User: The target is a MarR family transcriptional regulator from Clostridia.

Target sequence: MEYKIQKLYDQVNQAIIRCRGVYSMWAKNNNVSYNRMLVLYTIREFGFCTQKQICDSYLLPRQTVNHVISEMKKDGILVVDPEKSTGKEKALVLTPEGERYSEKLLYSLSRMEERAAKRLGEDKIRRMTELFMEYDQILEEALEETDDEE

Starting minibinder sequence: MSELIKKLKEAAKELYETISELSKEEARKEARKVHQLYFEAKNEYGDDDDKETQKIIRFALRVLLYYLFFYSRQ

Predicted structure:
Amino acid sequence: MEYKIQKLYDQVNQAIIRCRGVYSMWAKNNNVSYNRMLVLYTIREFGFCTQKQICDSYLLPRQTVNHVISEMKKDGILVVDPEKSTGKEKALVLTPEGERYSEKLLYSLSRMEERAAKRLGEDKIRRMTELFMEYDQILEEALEETDDEE
Amino acid sequence: MSELIKKLKEAAKELYETISELSKEEARKEARKVHQLYFEAKNEYGDDDDKETQKIIRFALRVLLYYLFFYSRQ
Repeated sequence: MEYKIQKLYDQVNQAIIRCRGVYSMWAKNNNVSYNRMLVLYTIREFGFCTQKQICDSYLLPRQTVNHVISEMKKDGILVVDPEKSTGKEKALVLTPEGERYSEKLLYSLSRMEERAAKRLGEDKIRRMTELFMEYDQILEEALEETDDEE
Repeated sequence: MSELIKKLKEAAKELYETISELSKEEARKEARKVHQLYFEAKNEYGDDDDKETQKIIRFALRVLLYYLFFYSRQ
């Protein structure tokens, strides 16, 4: 790998790590775990989620997601919806208390993101989205090319 | 290829191509339709060994993530 390309690659990775860290600090300031926030956000946008969807969407270990979901159930914010569930997959939805909790929390997140988005601008956000989706696919394919031989 | 997988491909492709022109509420509504199709496809064909089917399911998931992280906030 050429020196210039390696430095750019390192800078991208540093930015990704720092951006994730900013969201983790927001989570800490709002007394929520980062992974709980991901579950809440997914349900807010799609109406429900499954444990497998969360694992697949965020490439999280099954045990990690199971722990987060179990904790959210214990706290009374998450339940299984039998009407949306199948024999294979449990559909997870928010309780009424969970909906109120999630709405307040995600509004706070949206305000932080909106301030950043106004400074960055729609054109840069669109280009960044396209590049990261392409990069995500290429990186995942590169990972898959090496796993069969080990 | 099953009718469900064809529907998923078409819905995900349409969302991907039009999302920048949709209002926030329109985009959420369309994303929820794709999400429901994805859930059904994953439930029925998640273990299917047909490569094209798995590519379509994976594409739909990426479109949903594209919506979630970059468009739901606008």

Expert: All structures here are computed, and every statement about binding rests on a prediction of the interface, not on a measurement.

User: What does the binder mutation L64I do?

Expert: Predicted affinity decreases, so the starting design remains the template. Leu64, in the binder's third helix, rests against target Phe46, and isoleucine does too, but farther away binder Asn43 loses its hydrogen bond and packing with target Thr86. Branching nearer the backbone may shift how the binder sits.

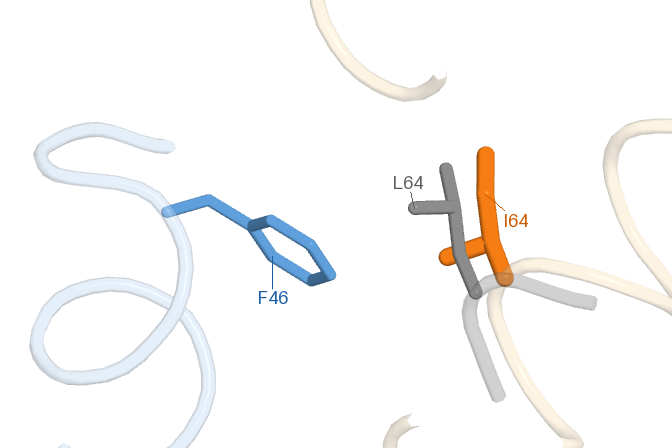
L64I beside target Phe46, with the old side chain in gray, the new one in orange and target residues in blue. Each close-up shows one of several predicted models, with close polar atoms joined by dashes; the text follows the consensus of the predictions, so the two can differ.

User: What about L61F, in the same helix?

Expert: It increases predicted affinity and becomes the template. Phenylalanine lies against target Asp56, as leucine does. Binder Lys42 gives up its salt bridge to that aspartate, while binder Phe70 gains packing with target Phe132 and Met133. The larger side chain may settle the helix into a better position.

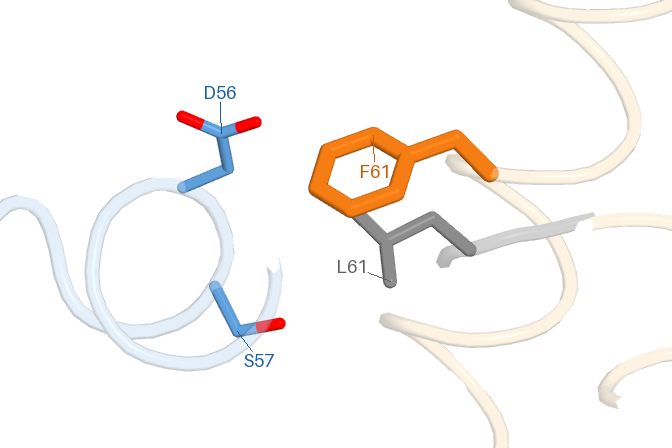
L61F with target Asp56 and Ser57.

User: And F61G+Y71F?

Expert: The pair decreases predicted affinity and is dropped. Glycine has no side chain to reach target Asp56, and binder Phe70 loses target Phe132 and Met133, although the Lys42 salt bridge returns. Neither residue at binder position 71 touches the target steadily. Glycine, which also tends to destabilize helices, is the likelier cause, but the mutations are not separated.

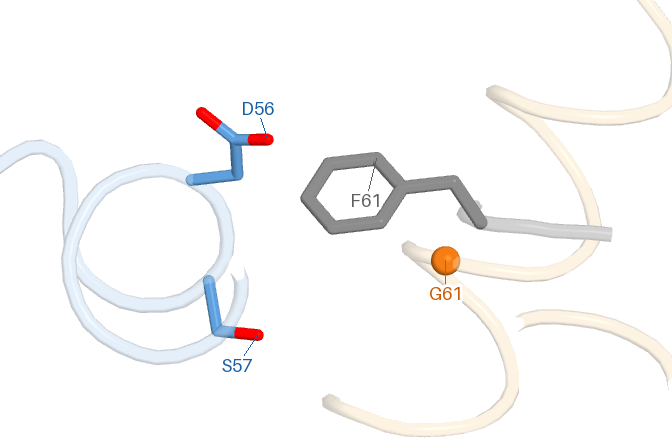
F61G with target Asp56 and Ser57.

User: How does R73Q fare?

Expert: Predicted affinity is essentially unchanged, and the template stays. Arg73, in the binder's tail, lies against target Tyr41 and forms a salt bridge with target Glu113. Glutamine makes no lasting contact, so those interactions appear dispensable, as exposed charge pairs near a chain end often are.

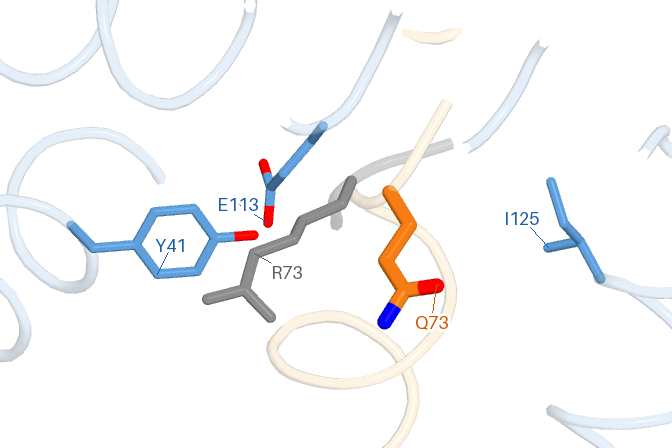
R73Q with target Tyr41, Glu113 and Ile125.

User: What happens with L68K?

Expert: There is a large decrease in predicted affinity, so leucine stays. From the binder's third helix, Leu68 nestles among target Tyr41, Glu45 and Phe46. Lysine keeps these neighbors and hydrogen-bonds to target Thr42 and Tyr58. However, binder Phe69 loses target Tyr58 and binder Phe70 loses target Phe132 and Met133, while other binder residues pick up Met133 and Asp136. Burying a charge among aromatic rings probably costs more than the new bonds repay.

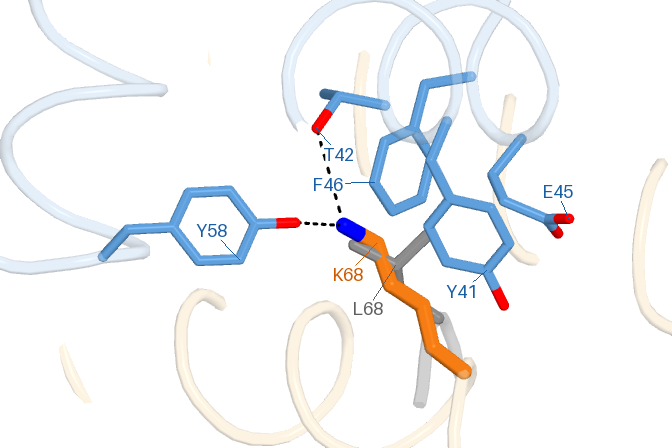
L68K with target Tyr41, Thr42, Glu45, Phe46 and Tyr58, the old binder laid onto the new pose.

User: Does Y66F make a difference?

Expert: Predicted affinity holds about level, and the template keeps tyrosine. Either ring on the binder's third helix leans on target Met133, which suggests that the hydroxyl contributes little.

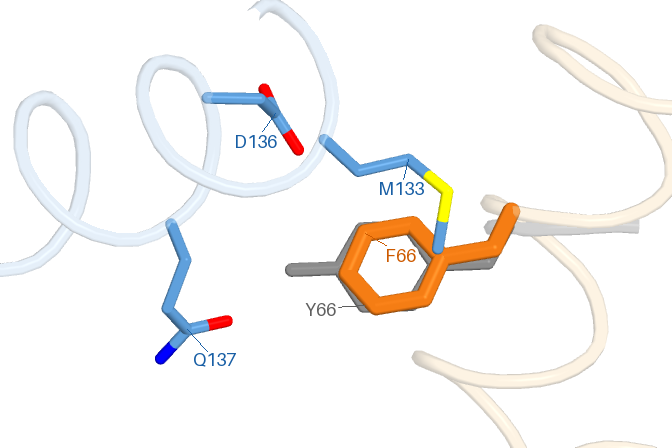
Y66F with target Met133, Asp136 and Gln137.

User: What comes of R32Y+L68H?

Expert: Predicted affinity decreases sharply, and the candidate is set aside. In the template, Arg32 of the binder's second helix hydrogen-bonds to the backbone of target Arg44 and Glu45 and lies against Glu45 and Phe46. The candidate has no reliably modelled placement, so its contacts cannot be read. Losing the arginine or putting a polar ring in Leu68's site could each be responsible.

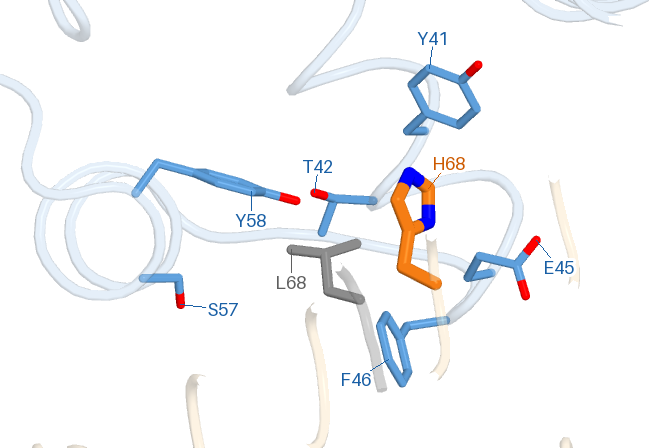
L68H with target Tyr41, Thr42, Glu45, Phe46, Ser57 and Tyr58.

User: And L68I?

Expert: This leaves predicted affinity about where it is, so the template is unaltered. Isoleucine keeps leucine's contacts with target Tyr41, Glu45 and Phe46 and also touches Thr42. The site seems to accept either shape of a medium-sized aliphatic side chain.

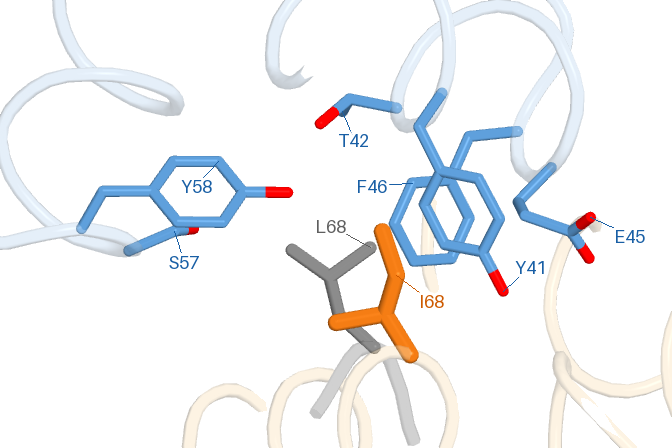
L68I with target Tyr41, Thr42, Glu45, Phe46, Ser57 and Tyr58.

User: What does R28Y do?

Expert: It causes a steep decrease in predicted affinity and is not kept. Arg28, in the binder's second helix, forms a salt bridge with target Glu45, despite sitting near the like charge of target Arg44. Tyrosine merely rests against Glu45. The charge pair apparently far outweighs any repulsion, making it much more valuable than the one at binder Arg73.

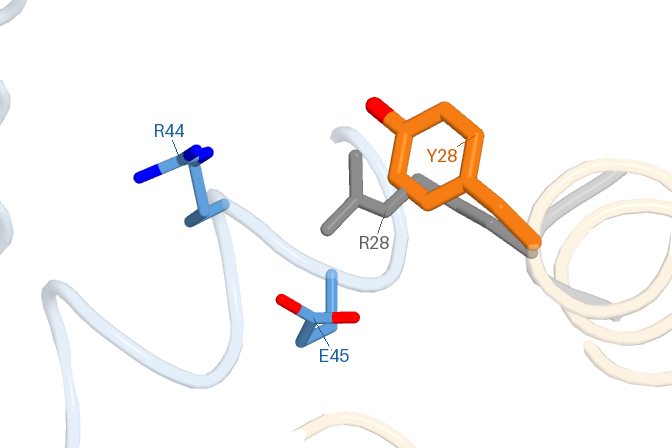
R28Y with target Arg44 and Glu45.

User: How about L68F?

Expert: Predicted affinity decreases greatly, and leucine again stays. The ring retains target Tyr41, Glu45 and Phe46 and reaches Thr42 and Tyr58, but touching more need not mean fitting better. Given that isoleucine is tolerated, phenylalanine is probably too bulky or rigid here.

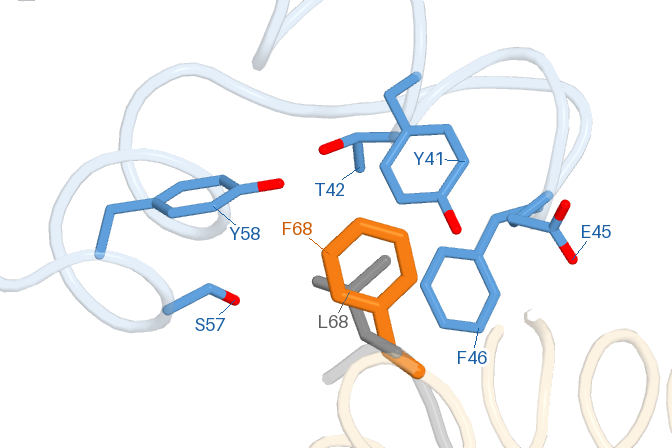
L68F with target Tyr41, Thr42, Glu45, Phe46, Ser57 and Tyr58.

User: What is the effect of F39L?

Expert: A decrease in predicted affinity keeps it out of the template. Phe39, in the binder's second helix, spans target Phe48, Thr50, Thr86 and Glu89, whereas leucine reaches only Phe48. A broad, flat ring seems better suited to covering these target loops.

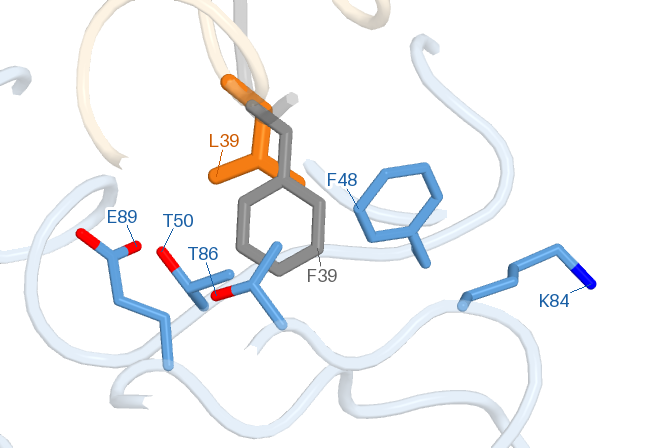
F39L with target Phe48, Thr50, Lys84, Thr86 and Glu89.

User: And F39W+S72N?

Expert: Together they decrease predicted affinity, so neither is adopted. Tryptophan covers the same target residues as Phe39. In the binder's tail, Ser72 hydrogen-bonds to target Tyr41 and touches Glu45, while asparagine only grazes target Glu113, and binder Arg73 slips off Tyr41. The loosened tail could explain the result, though tryptophan's bulk may also count.

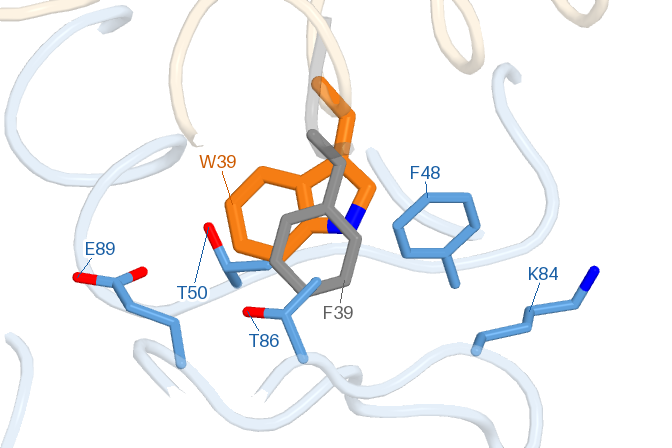
F39W with target Phe48, Thr50, Lys84, Thr86 and Glu89.

User: What about F70T+R73M?

Expert: Predicted affinity decreases, and the template stands. Binder Phe70 covers target Thr129, Phe132 and Met133, but threonine only brushes Thr129. Methionine exchanges Arg73's contacts for a backbone hydrogen bond to target Tyr23. Binder Ser72 loses its contacts too, and binder Phe69 moves from target Tyr58 to Met133. Since R73Q is tolerated, the missing ring is the stronger suspect, though it is not tested alone.

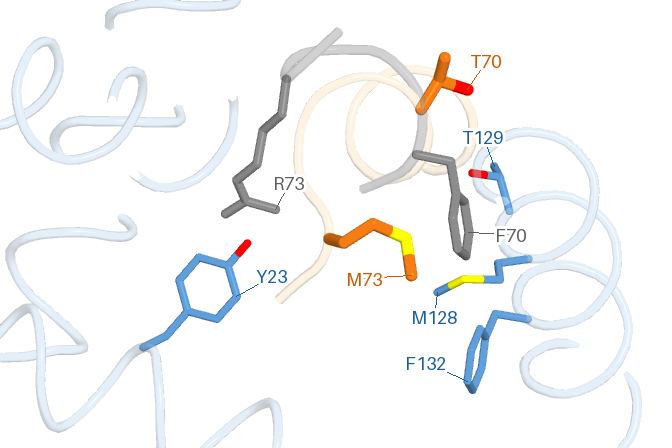
R73M and F70T with target Tyr23, Met128, Thr129 and Phe132, the old binder laid onto the new pose.

User: How does R32Y+R73K turn out?

Expert: The decrease in predicted affinity is large, and the candidate is discarded. Its position on the target is too uncertain to assign contacts. Lysine preserves the charge at a binder position that tolerates even glutamine, and both candidates carrying R32Y lack a dependable pose. That points to Arg32's hold on the target backbone, without isolating it.

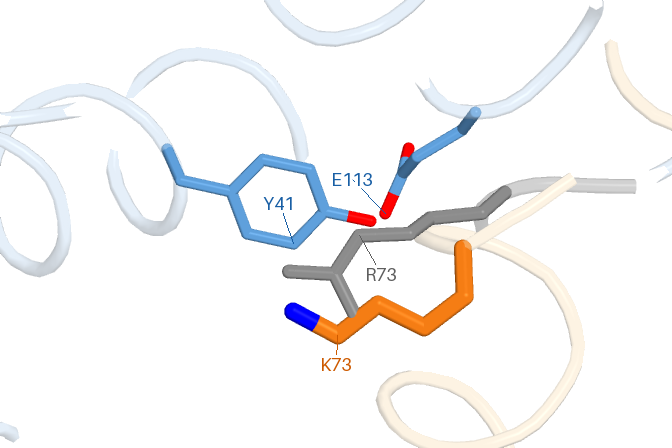
R73K with target Tyr41 and Glu113, the variant laid onto the earlier design's pose.

User: What happens with H35Q+N43Q?

Expert: Predicted affinity increases, and both mutations, in the binder's second helix, enter the template. Like histidine, Gln35 lies against target Phe46 and Phe48 and hydrogen-bonds to Gln53, but it also bonds to the Phe48 backbone. Gln43 gives up Asn43's contacts with target Thr86, touches Gly87 and hydrogen-bonds to the backbone of Glu89 as well as Lys88. Binder Arg28, Ala31 and Phe39 gain packing with target Glu45, Phe46 and Lys84, respectively. Long, flexible amides plausibly suit exposed loop backbone, but neither mutation can take sole credit.

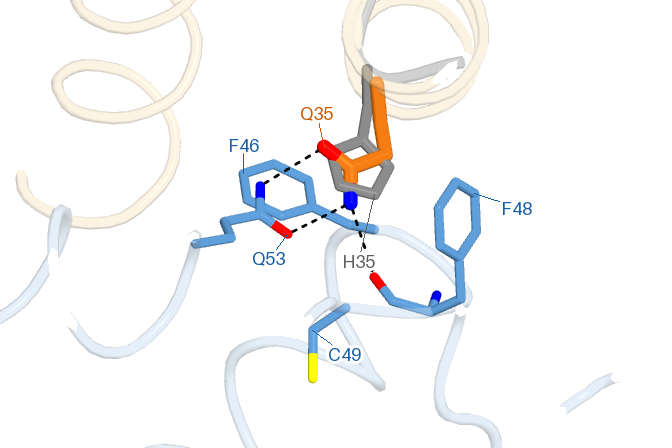
H35Q with target Phe46, Phe48, Cys49 and Gln53.

User: And Q43N+S72P?

Expert: This candidate decreases predicted affinity and is not carried forward. Asparagine returns to target Thr86, giving up the bonds to the Lys88 and Glu89 backbone, and binder Phe39 loses target Lys84. Proline, lacking serine's hydroxyl, loses target Tyr41 and Glu45. New contacts of binder Lys24 with target Glu45 and binder Phe70 with target Asp136 apparently fail to compensate. Either mutation could be the cause.

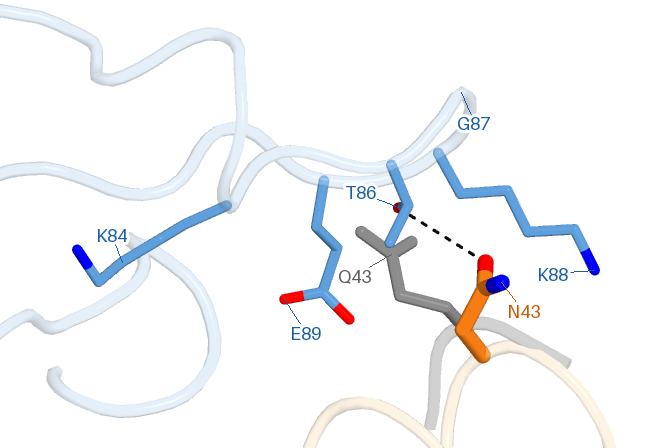
Q43N with target Lys84, Thr86, Gly87, Lys88 and Glu89.

User: What does Y66L do?

Expert: It brings an increase in predicted affinity and joins the template. At this stage binder Tyr66 only skims target Met133, and leucine does the same, so the contacts do not explain the gain. Leucine's strong preference for helices is one possibility.

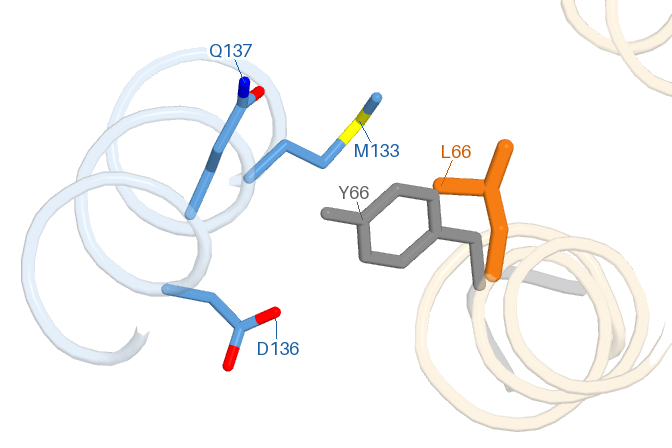
Y66L with target Met133, Asp136 and Gln137.

User: How about Q36E+F70Y?

Expert: Predicted affinity shows no real change, so the template is retained. In the binder's second helix, Gln36 hardly reaches target Phe48 and Lys84, while glutamate rests on Phe48 and forms a salt bridge with Lys84. Tyr70 keeps phenylalanine's packing with target Phe132 and Met133 and adds hydrogen bonds to the Phe132 backbone and Asp136. These polar gains may only repay the cost of shedding water, or the mutations may offset each other.

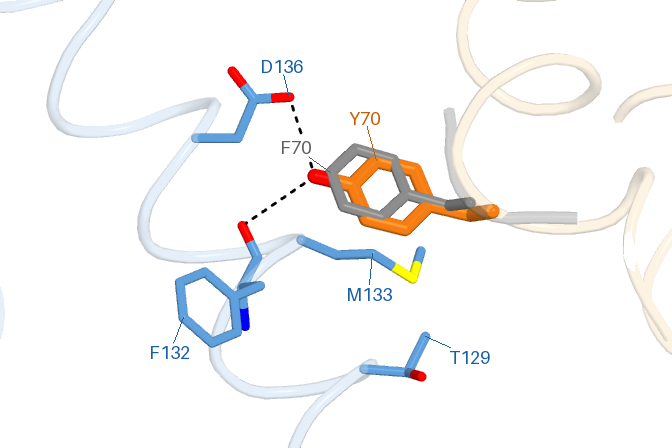
F70Y with target Thr129, Phe132, Met133 and Asp136.

User: Which design is best overall?

Expert: It is the template carrying H35Q+N43Q+L61F+Y66L, with a confidently modelled interface and a large increase in predicted affinity over the start.

Final sequence: MSELIKKLKEAAKELYETISELSKEEARKEARKVQQLYFEAKQEYGDDDDKETQKIIRFAFRVLLLYLFFYSRQ

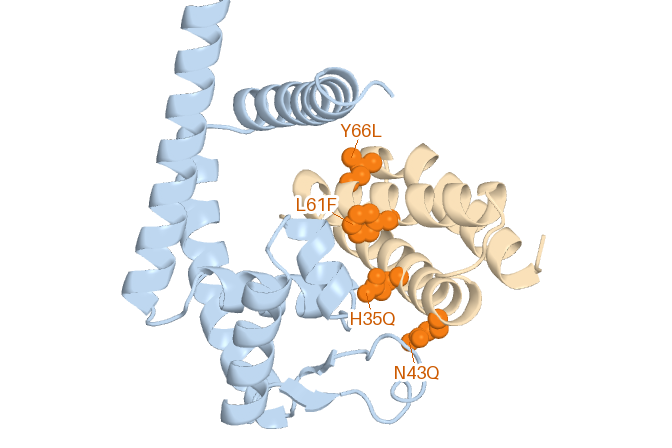
The whole final complex, with the target in pale blue, the binder in pale orange and the side chains that differ from the start as orange spheres.

User: What does this target want from a binder?

Expert: The predictions favor a close fit around target Tyr41, Glu45 and Phe46, with leucine at binder position 64 and leucine or isoleucine at 68. Beside these, they favor Arg28 for its salt bridge to target Glu45 and, less certainly, Arg32 and Ser72 for their hydrogen bonds.

Against the target's loops, they favor phenylalanine at binder position 39 and glutamines at 35 and 43, taken as a pair. Along the binder's third helix, they favor phenylalanine at 61, leucine at 66 and probably an aromatic ring at 70, facing target Phe132 and Met133. The salt bridge from binder Arg73 appears optional.

They disfavor lysine or phenylalanine at binder position 68, tyrosine at 28 and probably 32, isoleucine at 64, and smaller side chains at 39 and probably 61 and 70. Extra contacts alone do not ensure higher predicted affinity, since the size and charge of a side chain must also suit its site.